Biochemist: The target is the protein required for attachment to host cells, from Sphingomonadales: MILPHKTEICVADGRKLLLLVNEGDTKFPDLQVIREEEQELRPDRELSSDRPGRSFQSVGARRSSYEETDFKQLAEDRFAVEVTEILKKRALSGKTDRLVIIAPPATLGEMRKHYHKEVSGRIVGEIAKEATNLPPDAIAAMVAAA
The starting antibody Fv, numbered sequentially along each chain, is: VH: QVQLQESGPGLVKPSETLSLTCTVSGFTVSGWNWHWVRQAPGKGLEWLGVIGIGGHTSYNTPFTSRLTISVDTSKNQFSLKLSSVTAADTAVYYCARLSSWYLSHWGQGTLVTVSS VL: EIVLTQSPDFQSVTPKEKVTITCRASQSVSTILHWYQQKPDQSPKLLIKHASLLESGIPSRFSGSGSGTDFTLTINSLEAEDAATYYCQQYNSFPLTFGQGTKLEIK

This is the structural model for those sequences.
Amino acid sequence: MILPHKTEICVADGRKLLLLVNEGDTKFPDLQVIREEEQELRPDRELSSDRPGRSFQSVGARRSSYEETDFKQLAEDRFAVEVTEILKKRALSGKTDRLVIIAPPATLGEMRKHYHKEVSGRIVGEIAKEATNLPPDAIAAMVAAA
Amino acid sequence: QVQLQESGPGLVKPSETLSLTCTVSGFTVSGWNWHWVRQAPGKGLEWLGVIGIGGHTSYNTPFTSRLTISVDTSKNQFSLKLSSVTAADTAVYYCARLSSWYLSHWGQGTLVTVSS
Amino acid sequence: EIVLTQSPDFQSVTPKEKVTITCRASQSVSTILHWYQQKPDQSPKLLIKHASLLESGIPSRFSGSGSGTDFTLTINSLEAEDAATYYCQQYNSFPLTFGQGTKLEIK
């Protein structure tokens, strides 16, 4: 997949957005940060019931684990929606012409539920991978190889 | 508030394994990219490696054969093991969190001396 | 590996002066260049991210500029508390690298 000048790359996961623009060309990419967003998540062991005054039995460890997973998934789902709103805002203001999405399958699946038509019309590719740990030149290489 | 704290032995014998743990509070260890950086006395900062989301690791080239970074989600910790140490591995070791290709949060650092 | 070369290595400075530190990358790092302050016996502290964006809680006397290979950290009116070692850092390309550091001391 090629990265012409001004192609935007959205690299997201359940808590981080890195939005890049290629200020270079297809042969010599120059990825620059347009926007970054991070979502703070509480440590798993600090997630407790929202229902004060209730006691949890030995099954409570399993209940606490269930509630913890539920909160984390809800927070990650909300963040995916926030990412799509950022992309929508840029598309509607005419700033985005060509967009590549890189996100792990769960994040990508949730984002797909919420794309505005102006965003989806600008997406030229989606890569279902974890990439927020990669430096920009490795991200460019990943897109080129796709 | 996110806090990182390094712990482990301050003295390691040559040829042995240096082992450090970073305890994370205020954040869950899962879902972020965690780094190790060191600083030899009187010297600059040297990046060692990262463990990212999903447990994927990347190590700086000089350390690929000796370095292991791991995460323990049940203890909200991540760890460093550096095998076959020499006096050249004497340094202050820092754990850090990556945000958008910069290290936003750092531990206090712990000095590890490699000496007989 | 991208080498970051800072200038100067050391500078003795007077309070209220303007101080300029440079960082030169051996190849383009785009805007993926960040600045840290490290005081004696402390961990590094992020000052400037993405070449020019001031980190929250950092005094406005600090500023950064540049793109590609040439970057500058500026302290517009030096305070005594700014005596420290300053590092630039890139992660446009693996591996993550730091400059060698610039030490500022008060005259």
All structures and outcomes here are computed rather than measured.

VH S100, in CDR-H3, rests against target E36 and hydrogen-bonds to it. Suppose S100N is introduced. What happens to binding?

Structural biologist: It is predicted to weaken greatly. No reliable pose emerges, so the new contacts are unknown. Asparagine's longer amide may be unable to meet E36 as the short hydroxyl does. The starting design remains the current lead.

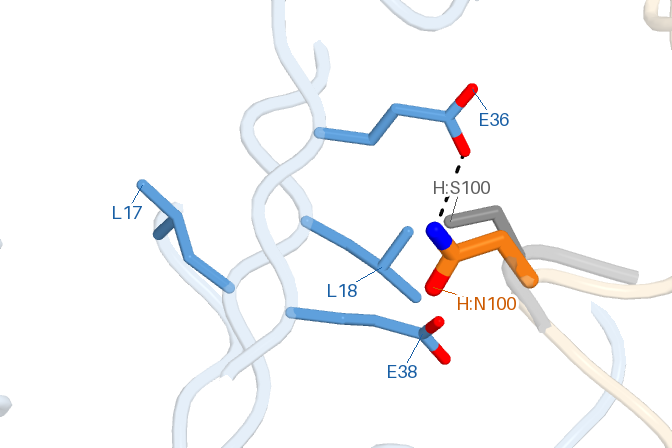
VH S100N beside target L18, E36 and E38, with the old side chain gray, the new one orange and target residues blue. In every panel, a dashed line is a polar contact in that particular model; the discussion ignores those that don't recur across predictions.

Biochemist: VL S30, in CDR-L1, hydrogen-bonds to target D30 and the backbone of target L31. Does S30E make the antibody bind better?

Structural biologist: No, predicted binding is far worse, and the complex cannot be placed with confidence. Glutamate probably brings a negative charge too near target D30. Serine stays.

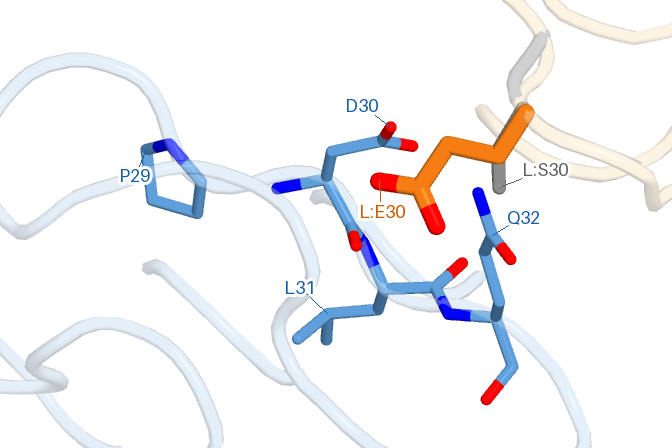
VL S30E, overlaid on the earlier design's pose, near target P29, D30, L31 and Q32.

Biochemist: VH Y102, in CDR-H3, also touches and hydrogen-bonds to target E36. Does binding get worse or better with Y102W?

Structural biologist: Much worse, the prediction says, with no dependable structure. Tryptophan lacks the hydroxyl, and its larger ring may fit poorly beside that carboxylate. Tyrosine is kept.

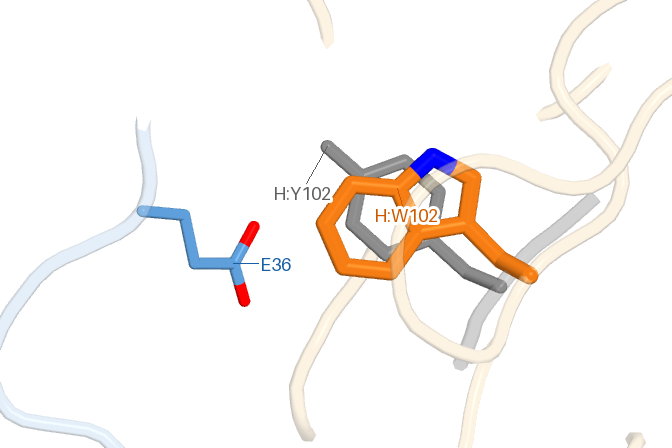
VH Y102W beside target E36.

Biochemist: VL S93, in CDR-L3, hydrogen-bonds to target D137. How does S93D alter recognition?

Structural biologist: Predicted recognition worsens sharply, so serine stays. The pose is too uncertain to read, but replacing a hydrogen-bond donor with an acid would be expected to repel D137.

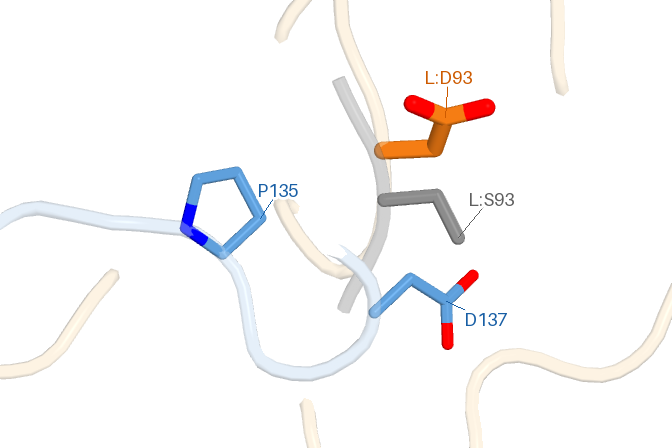
VL S93D beside target P135 and D137.

Biochemist: Next door, VL N92 makes a backbone-to-backbone hydrogen bond with target D137. True or false: the N92Y variant binds less tightly than the current lead.

Structural biologist: False; it is predicted to bind far more tightly and becomes the current lead. Tyrosine keeps the backbone bond and lies against target P136 and D137. Aromatic rings pack well on proline, which plausibly explains the gain.

Elsewhere, VH N33 bonds to target T132, while VH L98 and VL Y91 engage target N133. VL T31, K49 and H50 lose their respective contacts with target Q32, E36 and V33.

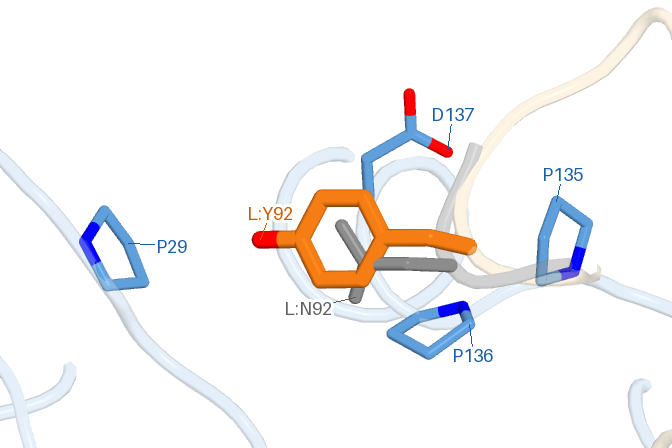
VL N92Y with target P29, P135, P136 and D137.

Biochemist: VL F94, in the same loop, sits against target P135. Which direction does affinity move with F94Y?

Structural biologist: Downward, as modelled, so phenylalanine stays. The ring still meets P135, but hydrogen bonds from VH N33 to target T132 and from VL Y91 to the target N133 backbone disappear. Making room for the hydroxyl may shift these neighbours.

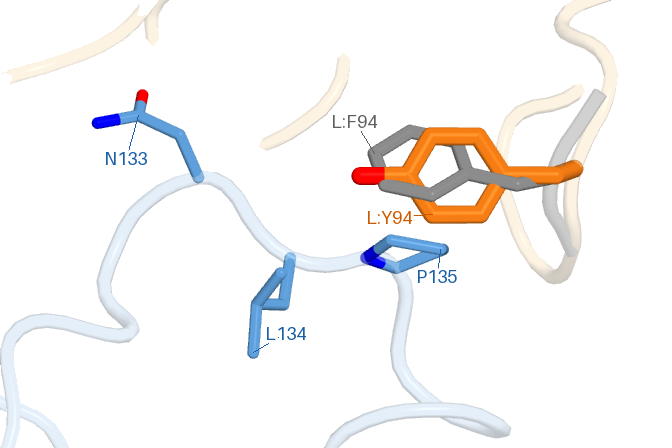
VL F94Y with target N133, L134 and P135.

Biochemist: VH W101, in CDR-H3, nestles among target L18, L20, V33, P136 and I139 and hydrogen-bonds to the target L134 backbone. Suppose W101S is introduced. What happens?

Structural biologist: Binding is expected to weaken drastically, and no trustworthy pose remains. Serine is presumably too small and polar to cover that hydrophobic patch. The current lead stands.

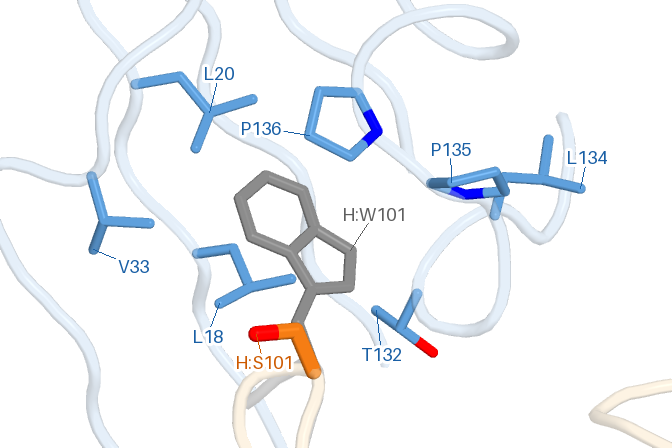
VH W101S, overlaid on the earlier design's pose, among target L18, L20, V33, L134 and P136.

Biochemist: At that same patch, does VH W101Y improve binding?

Structural biologist: No, predicted binding stays about the same, and tryptophan is retained. Tyrosine keeps the backbone bond and touches target L18, V33 and L134 through P136, though not L20 or I139. Other binder residues regain contacts at target E36 and V33 while losing some at T132 and N133. A large aromatic with a hydrogen-bond donor seems to be what matters.

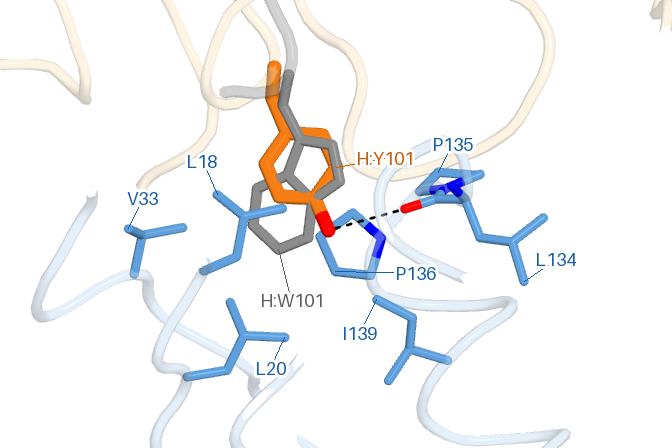
VH W101Y among target L18, L20, V33, L134, P135, P136 and I139.

Biochemist: VH H56, in CDR-H2, only grazes target N133. Is binding worse or better with H56F?

Structural biologist: Better, by prediction, and this variant becomes the current lead. Phenylalanine settles against target N133 and L134, where a nonpolar ring probably suits the leucine better than histidine does. VH N33 moves its hydrogen bond from target T132 to N133, and the VH I53 backbone bonds there too, although VH N33 and L98 stop packing on N133.

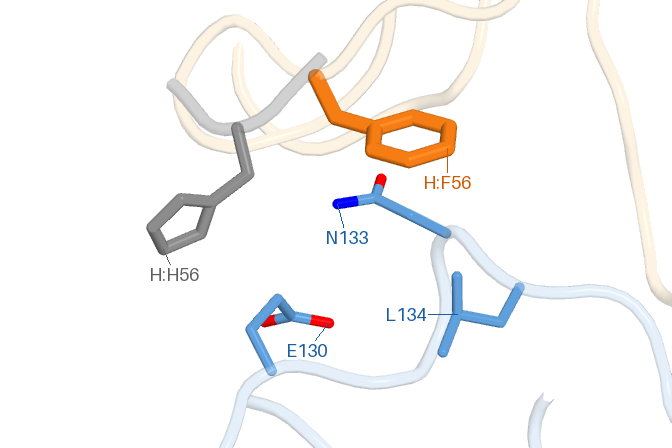
VH H56F with target E130, N133 and L134.

Biochemist: VH S100 still touches and hydrogen-bonds to target E36. How does S100P alter recognition?

Structural biologist: Modelled recognition worsens, so serine stays. Proline contacts target L18 and E36 but cannot donate a hydrogen bond. The bonds from VH N33 and I53 to target N133 also go. The added packing apparently cannot replace the hydroxyl, and proline may constrain the loop.

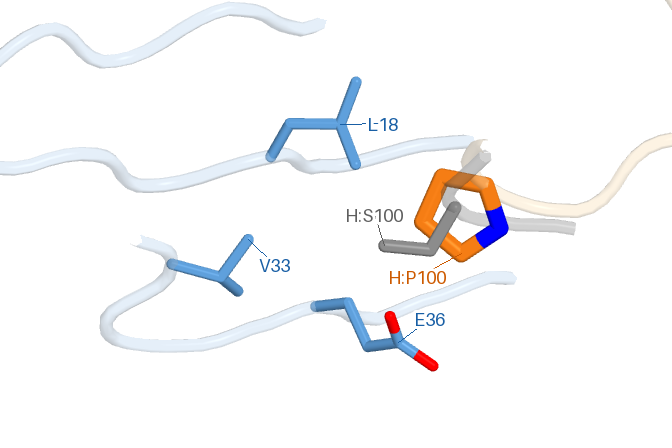
VH S100P with target L18, V33 and E36.

Biochemist: VH F27, in CDR-H1, leans on target E40. True or false: the F27R variant binds less tightly than the current lead.

Structural biologist: False; computed binding is roughly equal, and the substitution is not carried forward. Arginine hydrogen-bonds to the target Q39 backbone without forming a salt bridge to E40. VH S99 gains a bond to target K16, while VH S30 loses one to target R15 and VH W32 leaves target Q39. These changes may cancel.

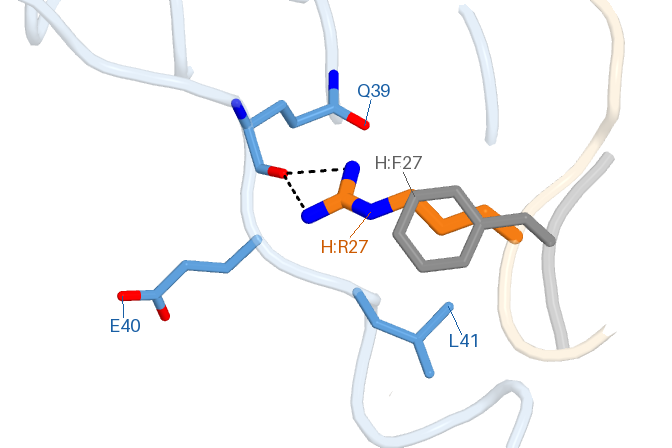
VH F27R with target Q39, E40 and L41.

Biochemist: Back at VH S100 and its bond to target E36, which way does affinity move with S100Y?

Structural biologist: Downward in the prediction, leaving the current lead unchanged. Tyrosine spreads across target L18, E36, E37 and E38 and bonds to the backbones of the last two, but the E36 hydrogen bond is gone. Size alone cannot explain this position, since asparagine suffers a larger setback. Serine's particular fit to E36 seems worth more than a wider contact.

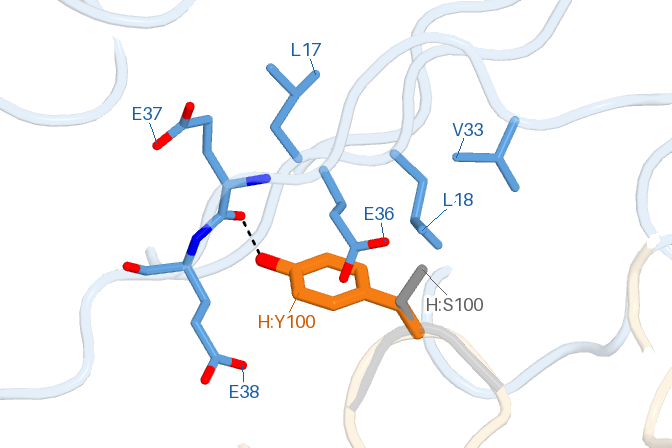
VH S100Y with target L18, V33, E36, E37 and E38.

Biochemist: Suppose VH F27, still against target E40, takes the substitution F27P. What happens to binding?

Structural biologist: Little change is predicted, and phenylalanine stays. Proline makes no lasting contact with the target, while VL T31 regains target Q32. Together with arginine, this suggests the ring's contact with E40 contributes little.

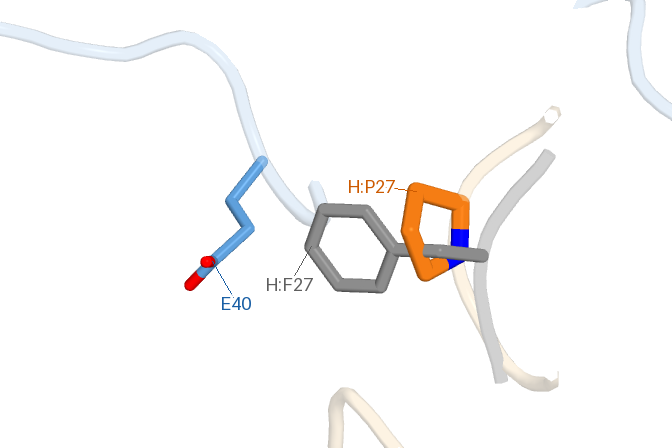
VH F27P near target E40.

Biochemist: VH I53, in CDR-H2, touches target E130, and its backbone hydrogen-bonds to target N133. Does I53L improve binding?

Structural biologist: No, it is predicted to bind worse, so isoleucine stays. Leucine still reaches E130, but both its backbone and VH N33 lose their bonds to N133, and VH W101 loses target I139. Isoleucine's branching near the backbone may help position the loop.

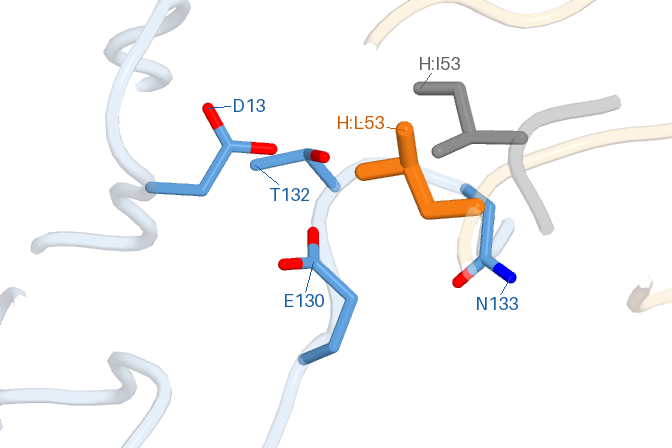
VH I53L with target D13, E130, T132 and N133.

Biochemist: VL K49, in the framework, now just brushes target E36. Does binding get worse or better with K49N?

Structural biologist: Far worse, as computed, and lysine is kept. Asparagine has no stable target contact, VH W32 leaves target K16 and Q39, and VH N33 touches target N133 without bonding to it. Lysine's faint contact does not explain so large a drop, though its charge may attract this acidic surface from a distance.

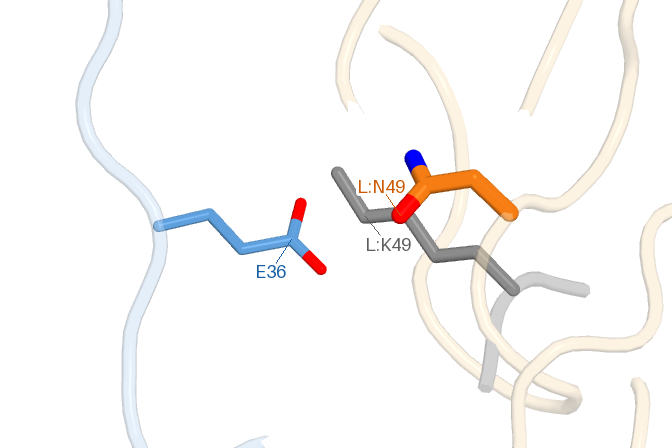
VL K49N near target E36.

Biochemist: VH L98, in CDR-H3, lightly touches target K16 and E38. How does L98Q alter recognition?

Structural biologist: Predicted recognition improves, making this the current lead. Glutamine only skims target T132, so its own contacts hardly explain the gain. Elsewhere, the VH G31 backbone bonds to target K16, VH I53 packs against target N133 and VL T31 meets target Q32, while VH S100 keeps only its hydrogen bond to target E36. An amide may suit these polar surroundings and let the neighbouring loops settle.

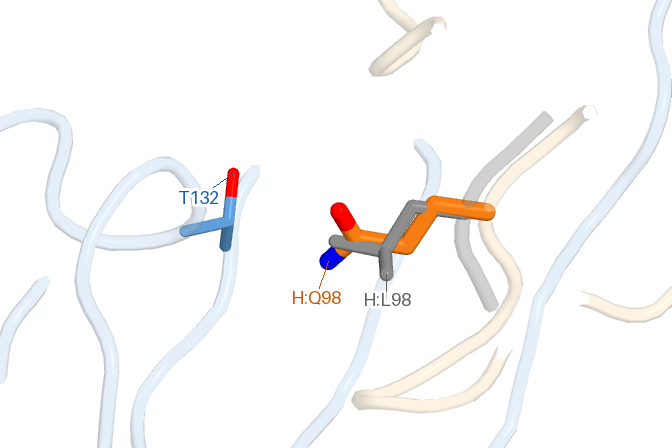
VH L98Q near target T132.

Biochemist: Which design comes out best overall?

Structural biologist: The one carrying VL N92Y, VH H56F and VH L98Q. Its interface is confidently modelled, and it is predicted to bind far better than the start: VH: QVQLQESGPGLVKPSETLSLTCTVSGFTVSGWNWHWVRQAPGKGLEWLGVIGIGGFTSYNTPFTSRLTISVDTSKNQFSLKLSSVTAADTAVYYCARQSSWYLSHWGQGTLVTVSS VL: EIVLTQSPDFQSVTPKEKVTITCRASQSVSTILHWYQQKPDQSPKLLIKHASLLESGIPSRFSGSGSGTDFTLTINSLEAEDAATYYCQQYYSFPLTFGQGTKLEIK

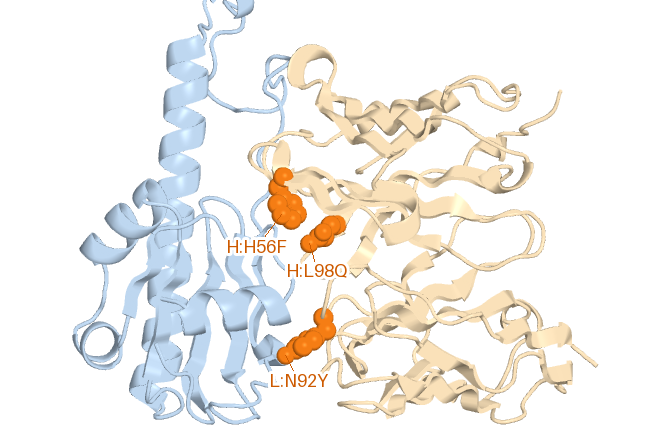
The whole final complex, with the target pale blue, the binder pale orange and the side chains that differ from the start as orange spheres.

Biochemist: What does this target want from a binder?

Structural biologist: The predictions favor aromatic rings on its hydrophobic surfaces: tryptophan or tyrosine at VH 101 against target L18, V33 and P136, tyrosine at VL 92 on target P136, and phenylalanines at VH 56 and VL 94 on target L134 and P135.

At its acidic residues they favor well-placed hydroxyls: VH S100 and Y102 for target E36, VL S30 for target D30 and VL S93 for target D137. They also favor positively charged VL K49 near target E36, and VH I53 and Q98 around target T132 and N133. VH 27 appears tolerant.

They argue against acids facing the target's aspartates, a small side chain at VH 101 and trading the VH S100 hydroxyl for more packing. Even the conservative substitutions VH I53L, VH Y102W and VL F94Y lower predicted binding.